The starting design is a 63-residue minibinder against the Prevotella UPF0246 protein PRLR5076_08400.

Target sequence: MQIILADAKIMRDAVATESTVHTTTPLFLSEATAIAAEMAGKSVNEIAKLFSCSKAIAMENRQRFLSFSGSTAVPAILTYYGQAYKYLKANDFSPSNFTFAQDHVLTMSFLYGLLRPLDLIHLYRMPANVRLNITDGKPLQTWWRDRLTDVLIKRVCDDDGILLDLATTEFERMCDWKKVEAQVTVIKPLFLVDKGLEFKTVAMYAKGCRGAMTRFVVKNRIVNPQDLTAFTVDGFRYRPDLGDDSHPHYVKEENA

Starting design: KWVIDSVEATRWVRRNGRVTRTRSRVEDPFDDDVSGSDDDPDPDDSTTEEYTFRYRPVGQPRR

Backbone model:
């Protein structure tokens, strides 16, 4: 069973790499380096427009691209520090946990394409809709689609043909998702808060659940999707009365 | 057994001290996992999204 995760905007650069694990190189490092080089040639105002962000965020990320090749590289699973990665908590992984994760977990990135946990990365921010000369004016989301779809399908099919989708729709669109769904079994859990008359996705809770489920799979070496029904975190529990096998539901009740 | 009847997205965009709130019906009930900039708490450049799910019994027509 293969897992895909979204990347995170919050990252840490001070984490030392563990010398006892065999770190790897990103599969699309040459593409990522070329994208970063084009970004380093842009002004703060150009980056602010491309990212639809403040000048402060544009300045920070311009510096990251300017120093891209000169900065310390850290394993991807230890670099990301968003809510999902705080719950994943890979800093306490054993060597066997890292080996299992390297074989079963992928992070999607609009800069790097697909990342294994031990792939060495630099700090970045990259929105889906950025258009560059190197992408022939295509959005990165679409430009990656032609490059990632068959790579992801092959990785899932070389395993057991099952993809646990713990990313977001924004990252799914980095692949021809119709082709993915036609060739692999996709399981996409929903994480909802019961409000009585309706259920709500709370973004921070859903991110935490995705990270925690990835950790549950890695720590317990889960290979059978039926074992995901035992997953719990922060009061989220499997609901057999909701959804189907492709969309298992995990619900947190807030009523007393 | 219950199935998704409808999904509504509510979006808050904070930019230059202004907050814009929008609501839209989500046509694909599983196309709702778009995460905003809540991992990047810039007080003047943020997006927050909330998805509301309503359920119906299997066999009842969608609204």
């Amino acid at each position: 069973m293969q897992i895909i995760l979204a990347d995170a905007k919050i990252m840490r650069d001070a984490v030392a790499t563990e010398s006892t694990v065999h770190t790897t190189t990103p599969l699309f490092l040459s593409e990522a380096t070329a994208i970063a080089a084009e970004m380093a040639g842009k002004s703060v105002n150009e980056i602010a427009k491309l990212f639809s962000c403040s000048k402060a965020i544009a300045m920070e990320n311009r510096q990251r691209f300017l120093s891209f090749s000169g900065s310390t590289a850290v394993p991807a699973i230890l670099t990301y520090y968003g809510q999902a990665y705080k719950y994943l908590k890979a800093n306490d992984f054993s060597p066997s946990n890292f080996t299992f994760a390297q074989d079963h977990v992928l992070t999607m990135s609009f800069l790097y394409g697909l990342l294994r946990p031990l792939d060495l990365i630099h700090l970045y921010r990259m929105p889906a809709n950025v258009r560059l000369n190197i992408t022939d004016g295509k959005p990165l989301q679409t430009w990656w689609r032609d490059r990632l779809t068959d790579v992801l399908i092959k990785r899932v099919c070389d395993d057991d043909g099952i993809l646990l989708d713990l990313a977001t729709t924004e990252f799914e669109r980095m692949c021809d998702w119709k082709k993915v769904e036609a060739q692999v079994t996709v399981i996409k859990p929903l994480f909802l808060v019961d409000k009585g008359l309706e259920f709500k996705t709370v973004a921070m809770y859903a991110k935490g659940c995705r990270g925690a489920m990835t950790r549950f799979v890695v720590k317990n070496r889960i290979v059978n999707p039926q074992d995901l029904t035992a997953f719990t975190v922060d009061g989220f529990r499997y609901r057999p009365d909701l959804g189907d096998d492709s969309h298992p539901h995990y619900v947190k009740e807030e009523n007393a | 057994k219950w199935v998704i009847d409808s999904v509504e997205a509510t979006r808050w965009v904070r930019r230059n001290g202004r907050v814009t709130r929008t609501r839209s019906r989500v046509e694909d009930p599983f196309d709702d996992d778009v995460s905003g900039s809540d991992d990047d708490p810039d007080p003047d450049d943020s997006t927050t999204e909330e998805y509301t799910f309503r359920y119906r019994p299997v066999g009842q027509p969608r609204r």

The binder's third strand pairs with the target backbone at Phe199 and Thr201, setting binder Phe53 and Tyr55 against target Leu192 and Phe199. A long acidic binder loop forms salt bridges with target Arg125, Arg173 and Lys207, while binder Trp2 rests on target Leu242. All structures and binding changes here are computational predictions, not observations. Each round alters the parent, the best design so far.

## Round 1

What do K1H and D39E do together?

Result: Predicted affinity is about the same, so the parent stays. Binder Glu39 keeps the salt bridge to target Lys207 and trades Ile10 for Gly82, Gln83 and Met204. Binder His1 adds contact with target Asp241 and Leu242. Extra contacts need not bring an advantage.

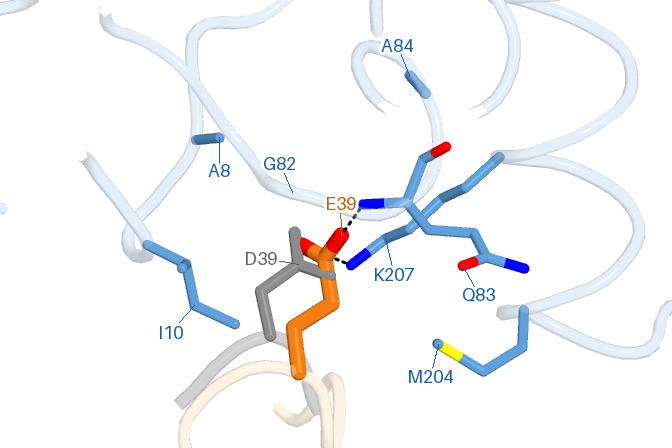
D39E near target Gln83, Met204 and Lys207, with the old side chain gray, the new one orange and target residues blue. The close-ups each come from a single predicted structure, whose polar contacts are dashed; only those that persist from model to model count as bonds in the text.

## Round 2

How does the strand respond to Y51R and Y55W?

Result: The pair is predicted to destabilize the complex and is dropped. In the parent, Tyr51 lies against target Thr201, and Tyr55 hydrogen-bonds to target His249 amid hydrophobic neighbours. The variant cannot be placed reliably, leaving the cause unknown.

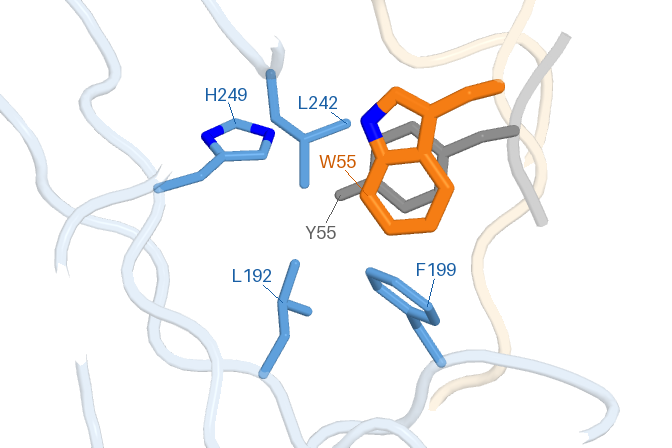
Y55W with target Leu192, Phe199, Leu242 and His249.

## Round 3

What follows when G36D adds an acid to the loop?

Result: The modelled interaction holds level, and the parent stands. Where glycine has no lasting contact, Asp36 forms a salt bridge with target Lys207 but also approaches Glu170. Attraction and repulsion may cancel.

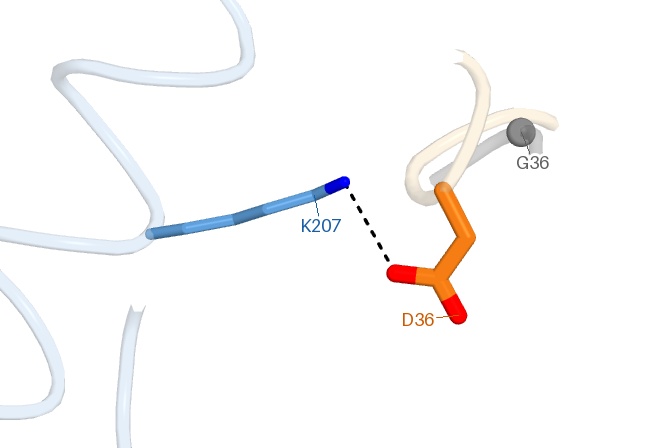
G36D beside target Lys207.

## Round 4

What follows when D32I removes an acid from the loop?

Result: Predicted affinity increases, making this the parent. Asp32 only grazes target Thr169, whereas Ile32 hydrogen-bonds to it through its backbone, and binder Val34 settles against target Thr201. The benefit may come from how the loop sits, or from less negative charge in an acidic stretch.

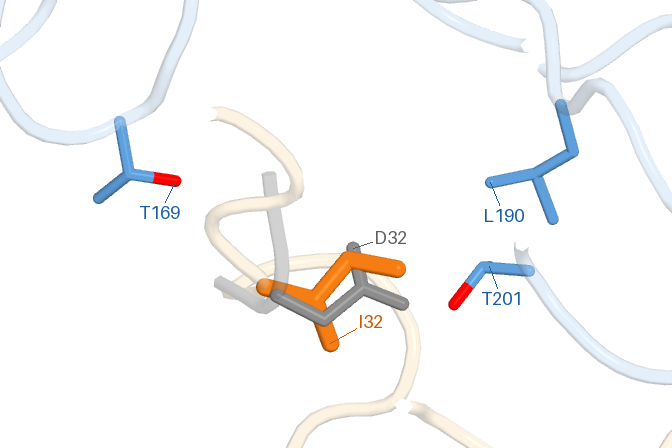
D32I with target Thr169, Leu190 and Thr201.

## Round 5

How do D38F and F53Y fare?

Result: Predicted affinity barely moves, and neither is kept. Binder position 38 loses its contact with target Met204. Tyr53 does what phenylalanine does, lying against target Leu190, Leu192 and Phe199 with the backbone pairing intact.

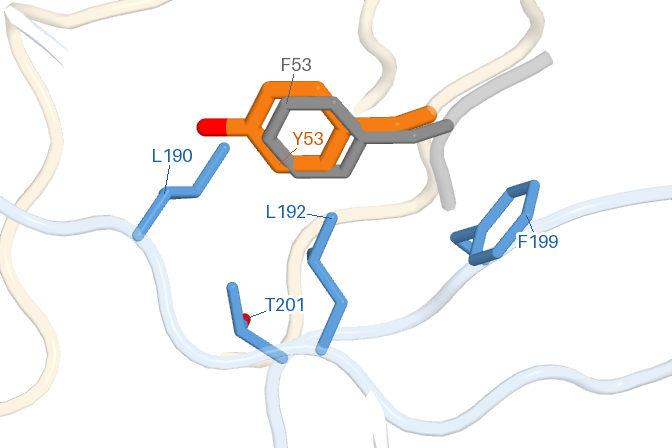
F53Y with target Leu190, Leu192 and Phe199.

## Round 6

What is the effect of S35D with F53I?

Result: The modelled interaction gets weaker, so the parent stays. Ile53 keeps the backbone bond to target Phe199 but loses Leu190 and Leu192. Binder Asp35 gains a hydrogen bond to target Thr168, yet sits near the like-charged Glu170. Lost packing, repulsion or both could be responsible.

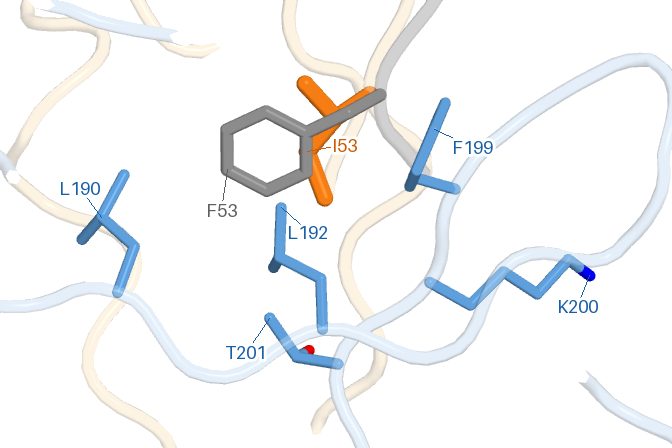
F53I with target Leu190, Leu192, Phe199 and Lys200.

## Round 7

What does D31A do?

Result: Predicted affinity is essentially unchanged, and Asp31 remains. Alanine gives up a hydrogen bond to target Thr169 and a salt bridge to Arg173. These apparently contribute little overall, perhaps because forming them costs favorable interactions with water.

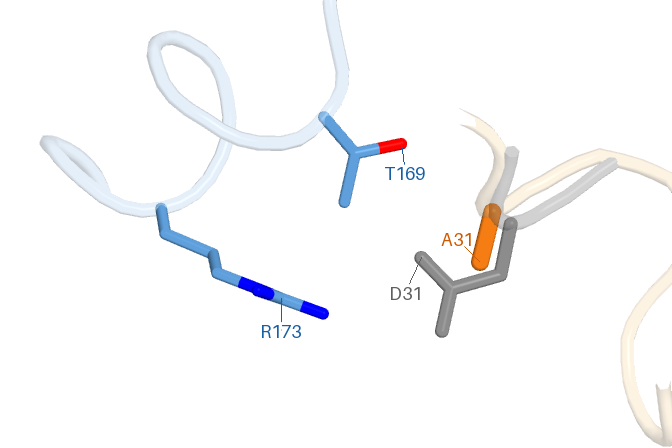
D31A beside target Thr169 and Arg173.

## Round 8

How do D45Y and F53Y perform together?

Result: They are predicted to stabilize the complex, and both carry forward. Binder Asp45 only skims target Ser52, while Tyr45 spreads across Ser52, Cys53 and Ser54. Tyr53 retains its hydrophobic neighbours and adds target Thr201. The broad ring at 45 is a plausible contributor, but neither change is tested alone.

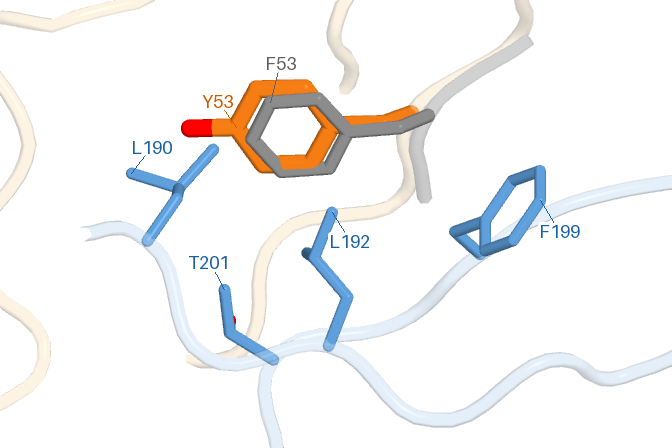
F53Y with target Leu190, Leu192, Phe199 and Thr201.

## Round 9

What does K1R do at the binder's N-terminus?

Result: The modelled interaction is about as strong as before, so Lys1 stays. Arginine replaces glancing contacts with a hydrogen bond to the backbone of target Pro240. Chain ends are often mobile, which may limit that bond's value.

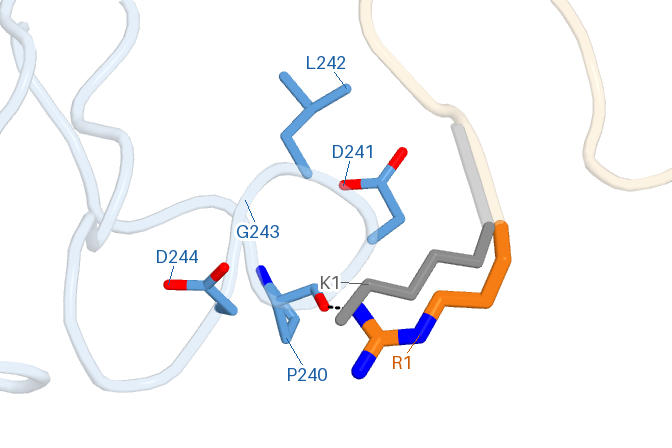
K1R near target Pro240, Asp241 and Gly243.

## Round 10

What happens with D31F and Y53R?

Result: Predicted affinity holds steady, as does the parent. Phe31 exchanges the salt bridge to target Arg173 for packing against Thr169. Arg53 loses the ring's hydrophobic contacts but keeps the backbone pairing and hydrogen-bonds to target Thr201. Gains may offset losses, and a ring at 53 appears dispensable in this combination.

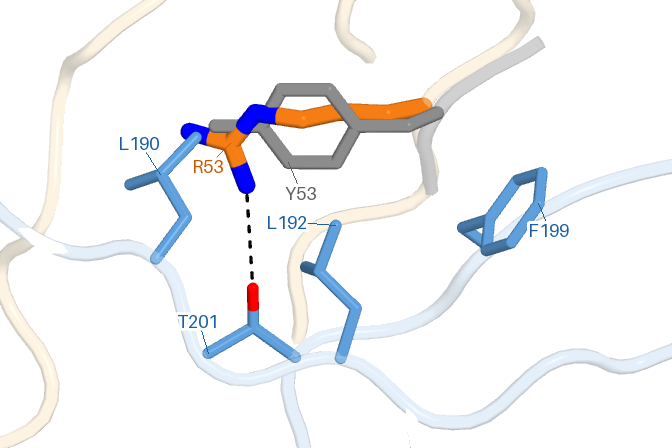
Y53R with target Leu190, Leu192, Phe199 and Thr201.

## Round 11

How does the loop respond to F30Y and V34D?

Result: The modelled interaction gets stronger, and this variant becomes the parent. Tyr30 keeps phenylalanine's contacts with target Lys188, Leu190 and His247 and also reaches His249. Asp34 stays against target Thr201 and forms a salt bridge with Arg210, where valine offers a backbone hydrogen bond. Either the wider ring contact or the charge pairing could explain the gain.

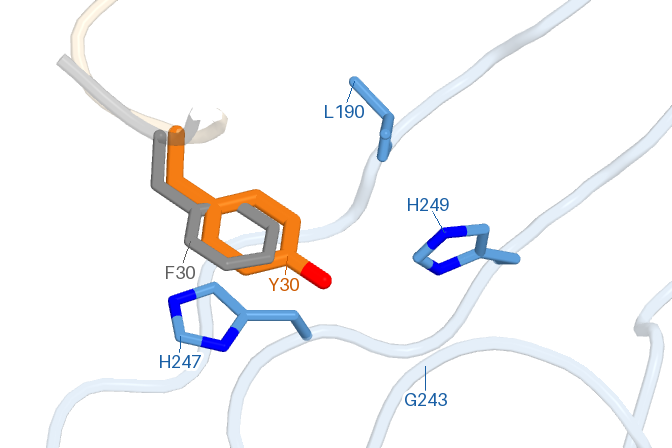
F30Y with target Leu190, His247 and His249.

## Round 12

What comes of D34N and Y51N?

Result: Predicted affinity decreases, and both are discarded. Neutral Asn34 cannot keep the salt bridge to target Arg210, while Asn51 preserves tyrosine's contacts with target Thr201. This suggests the charge at 34 matters, though a cost from removing the ring at 51 cannot be excluded.

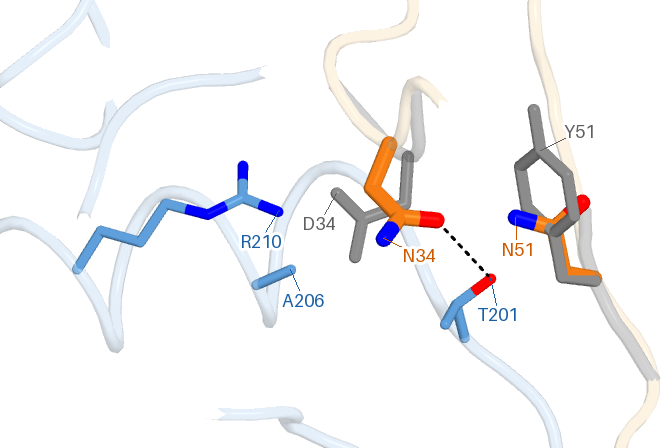
D34N and Y51N with target Thr201, Ala206 and Arg210.

## Round 13

How do D31L and R54K compare with the parent?

Result: They are predicted to destabilize the complex and are not kept. Leu31 loses the salt bridge to target Arg173, and Lys54 hardly reaches target Glu198, which arginine both touches and pairs with. Since alanine is tolerated at 31, the loss at 54 seems the likelier cause.

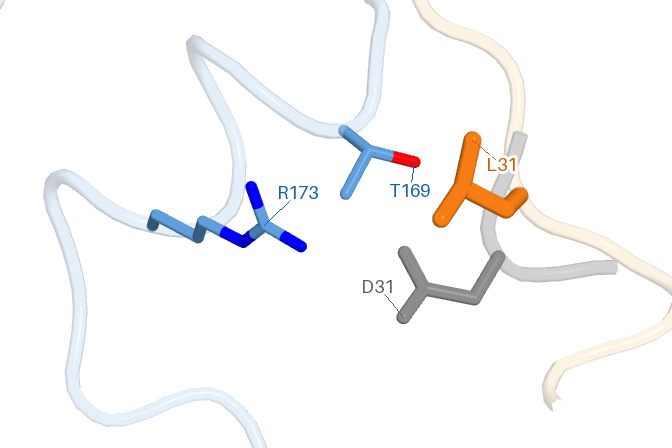
D31L beside target Thr169 and Arg173.

## Round 14

What is the effect of I32L with G36E?

Result: The modelled interaction weakens, leaving the parent in place. Leu32 still bonds to target Thr169 through its backbone, and Glu36, like glycine, only brushes target Lys207. Binder Asp34 slips off target Thr201, but the contacts offer no clear explanation.

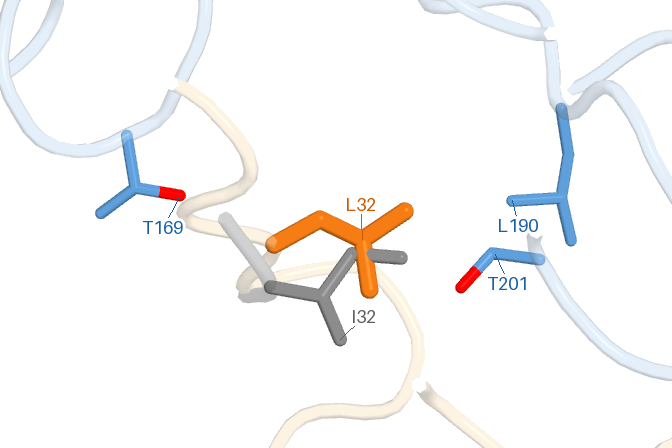
I32L with target Thr169, Leu190 and Thr201.

## Round 15

What do P41V and Y55M do together?

Result: Predicted affinity decreases, so the parent is retained. Met55 touches only target Phe199, giving up tyrosine's packing against Leu192, Leu242 and His249 and its hydrogen bond. That loss is a likely cause, although binder Pro41, which scarcely meets the target, may help shape the loop.

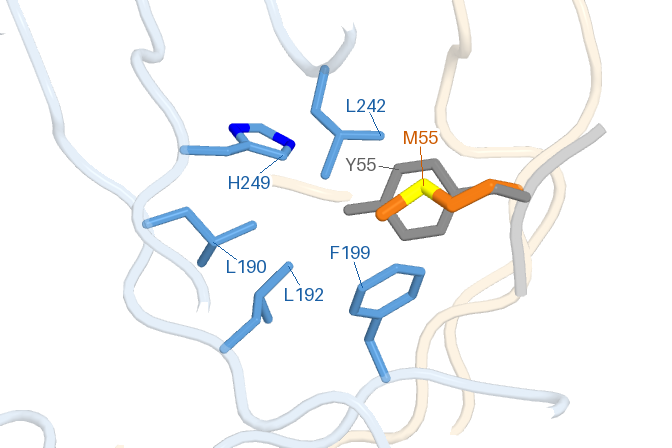
Y55M with target Leu192, Phe199, Leu242 and His249.

## What the target wants

The best design comes from round 11 and carries F30Y, D32I, V34D, D45Y and F53Y. Its predicted affinity is far higher than the start's, and its interface is modelled with confidence.

Final design: KWVIDSVEATRWVRRNGRVTRTRSRVEDPYDIDDSGSDDDPDPDYSTTEEYTYRYRPVGQPRR

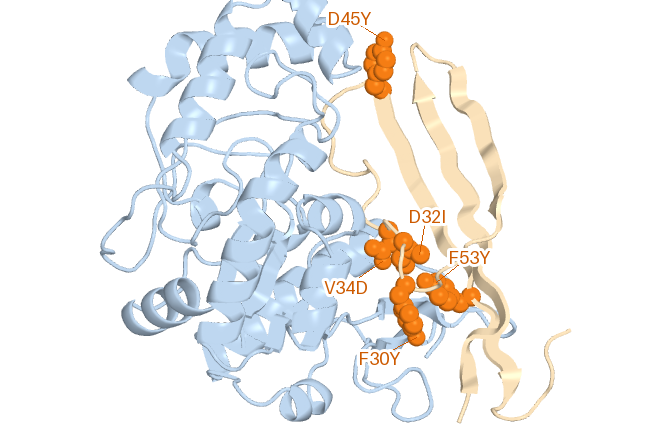
The final complex, with the target pale blue, the binder pale orange and side chains that differ from the start as orange spheres.

The predictions favor a binder strand paired with target Phe199 and Thr201. Along it, they prefer Tyr55 against the hydrophobic patch beside target His249, Arg54 reaching target Glu198, and Tyr45 across target Ser52 to Ser54. An aromatic ring suits binder position 53, though arginine is tolerated alongside D31F.

In the binder's loop, they favor Tyr30 by the target histidines, isoleucine over aspartate at 32, and an acid at 34 facing target Arg210. Binder positions 1 and 31 appear more forgiving. Apart from Ile32, the preferred residues are inferred from paired changes.

The predictions argue against smaller nonaromatic side chains at binder positions 53 and 55, and against breaking the salt bridges at 34 and 54. Acids added near target Glu170 bring no predicted gain, so negative charge seems best placed where it meets a positive partner without a like-charged neighbour.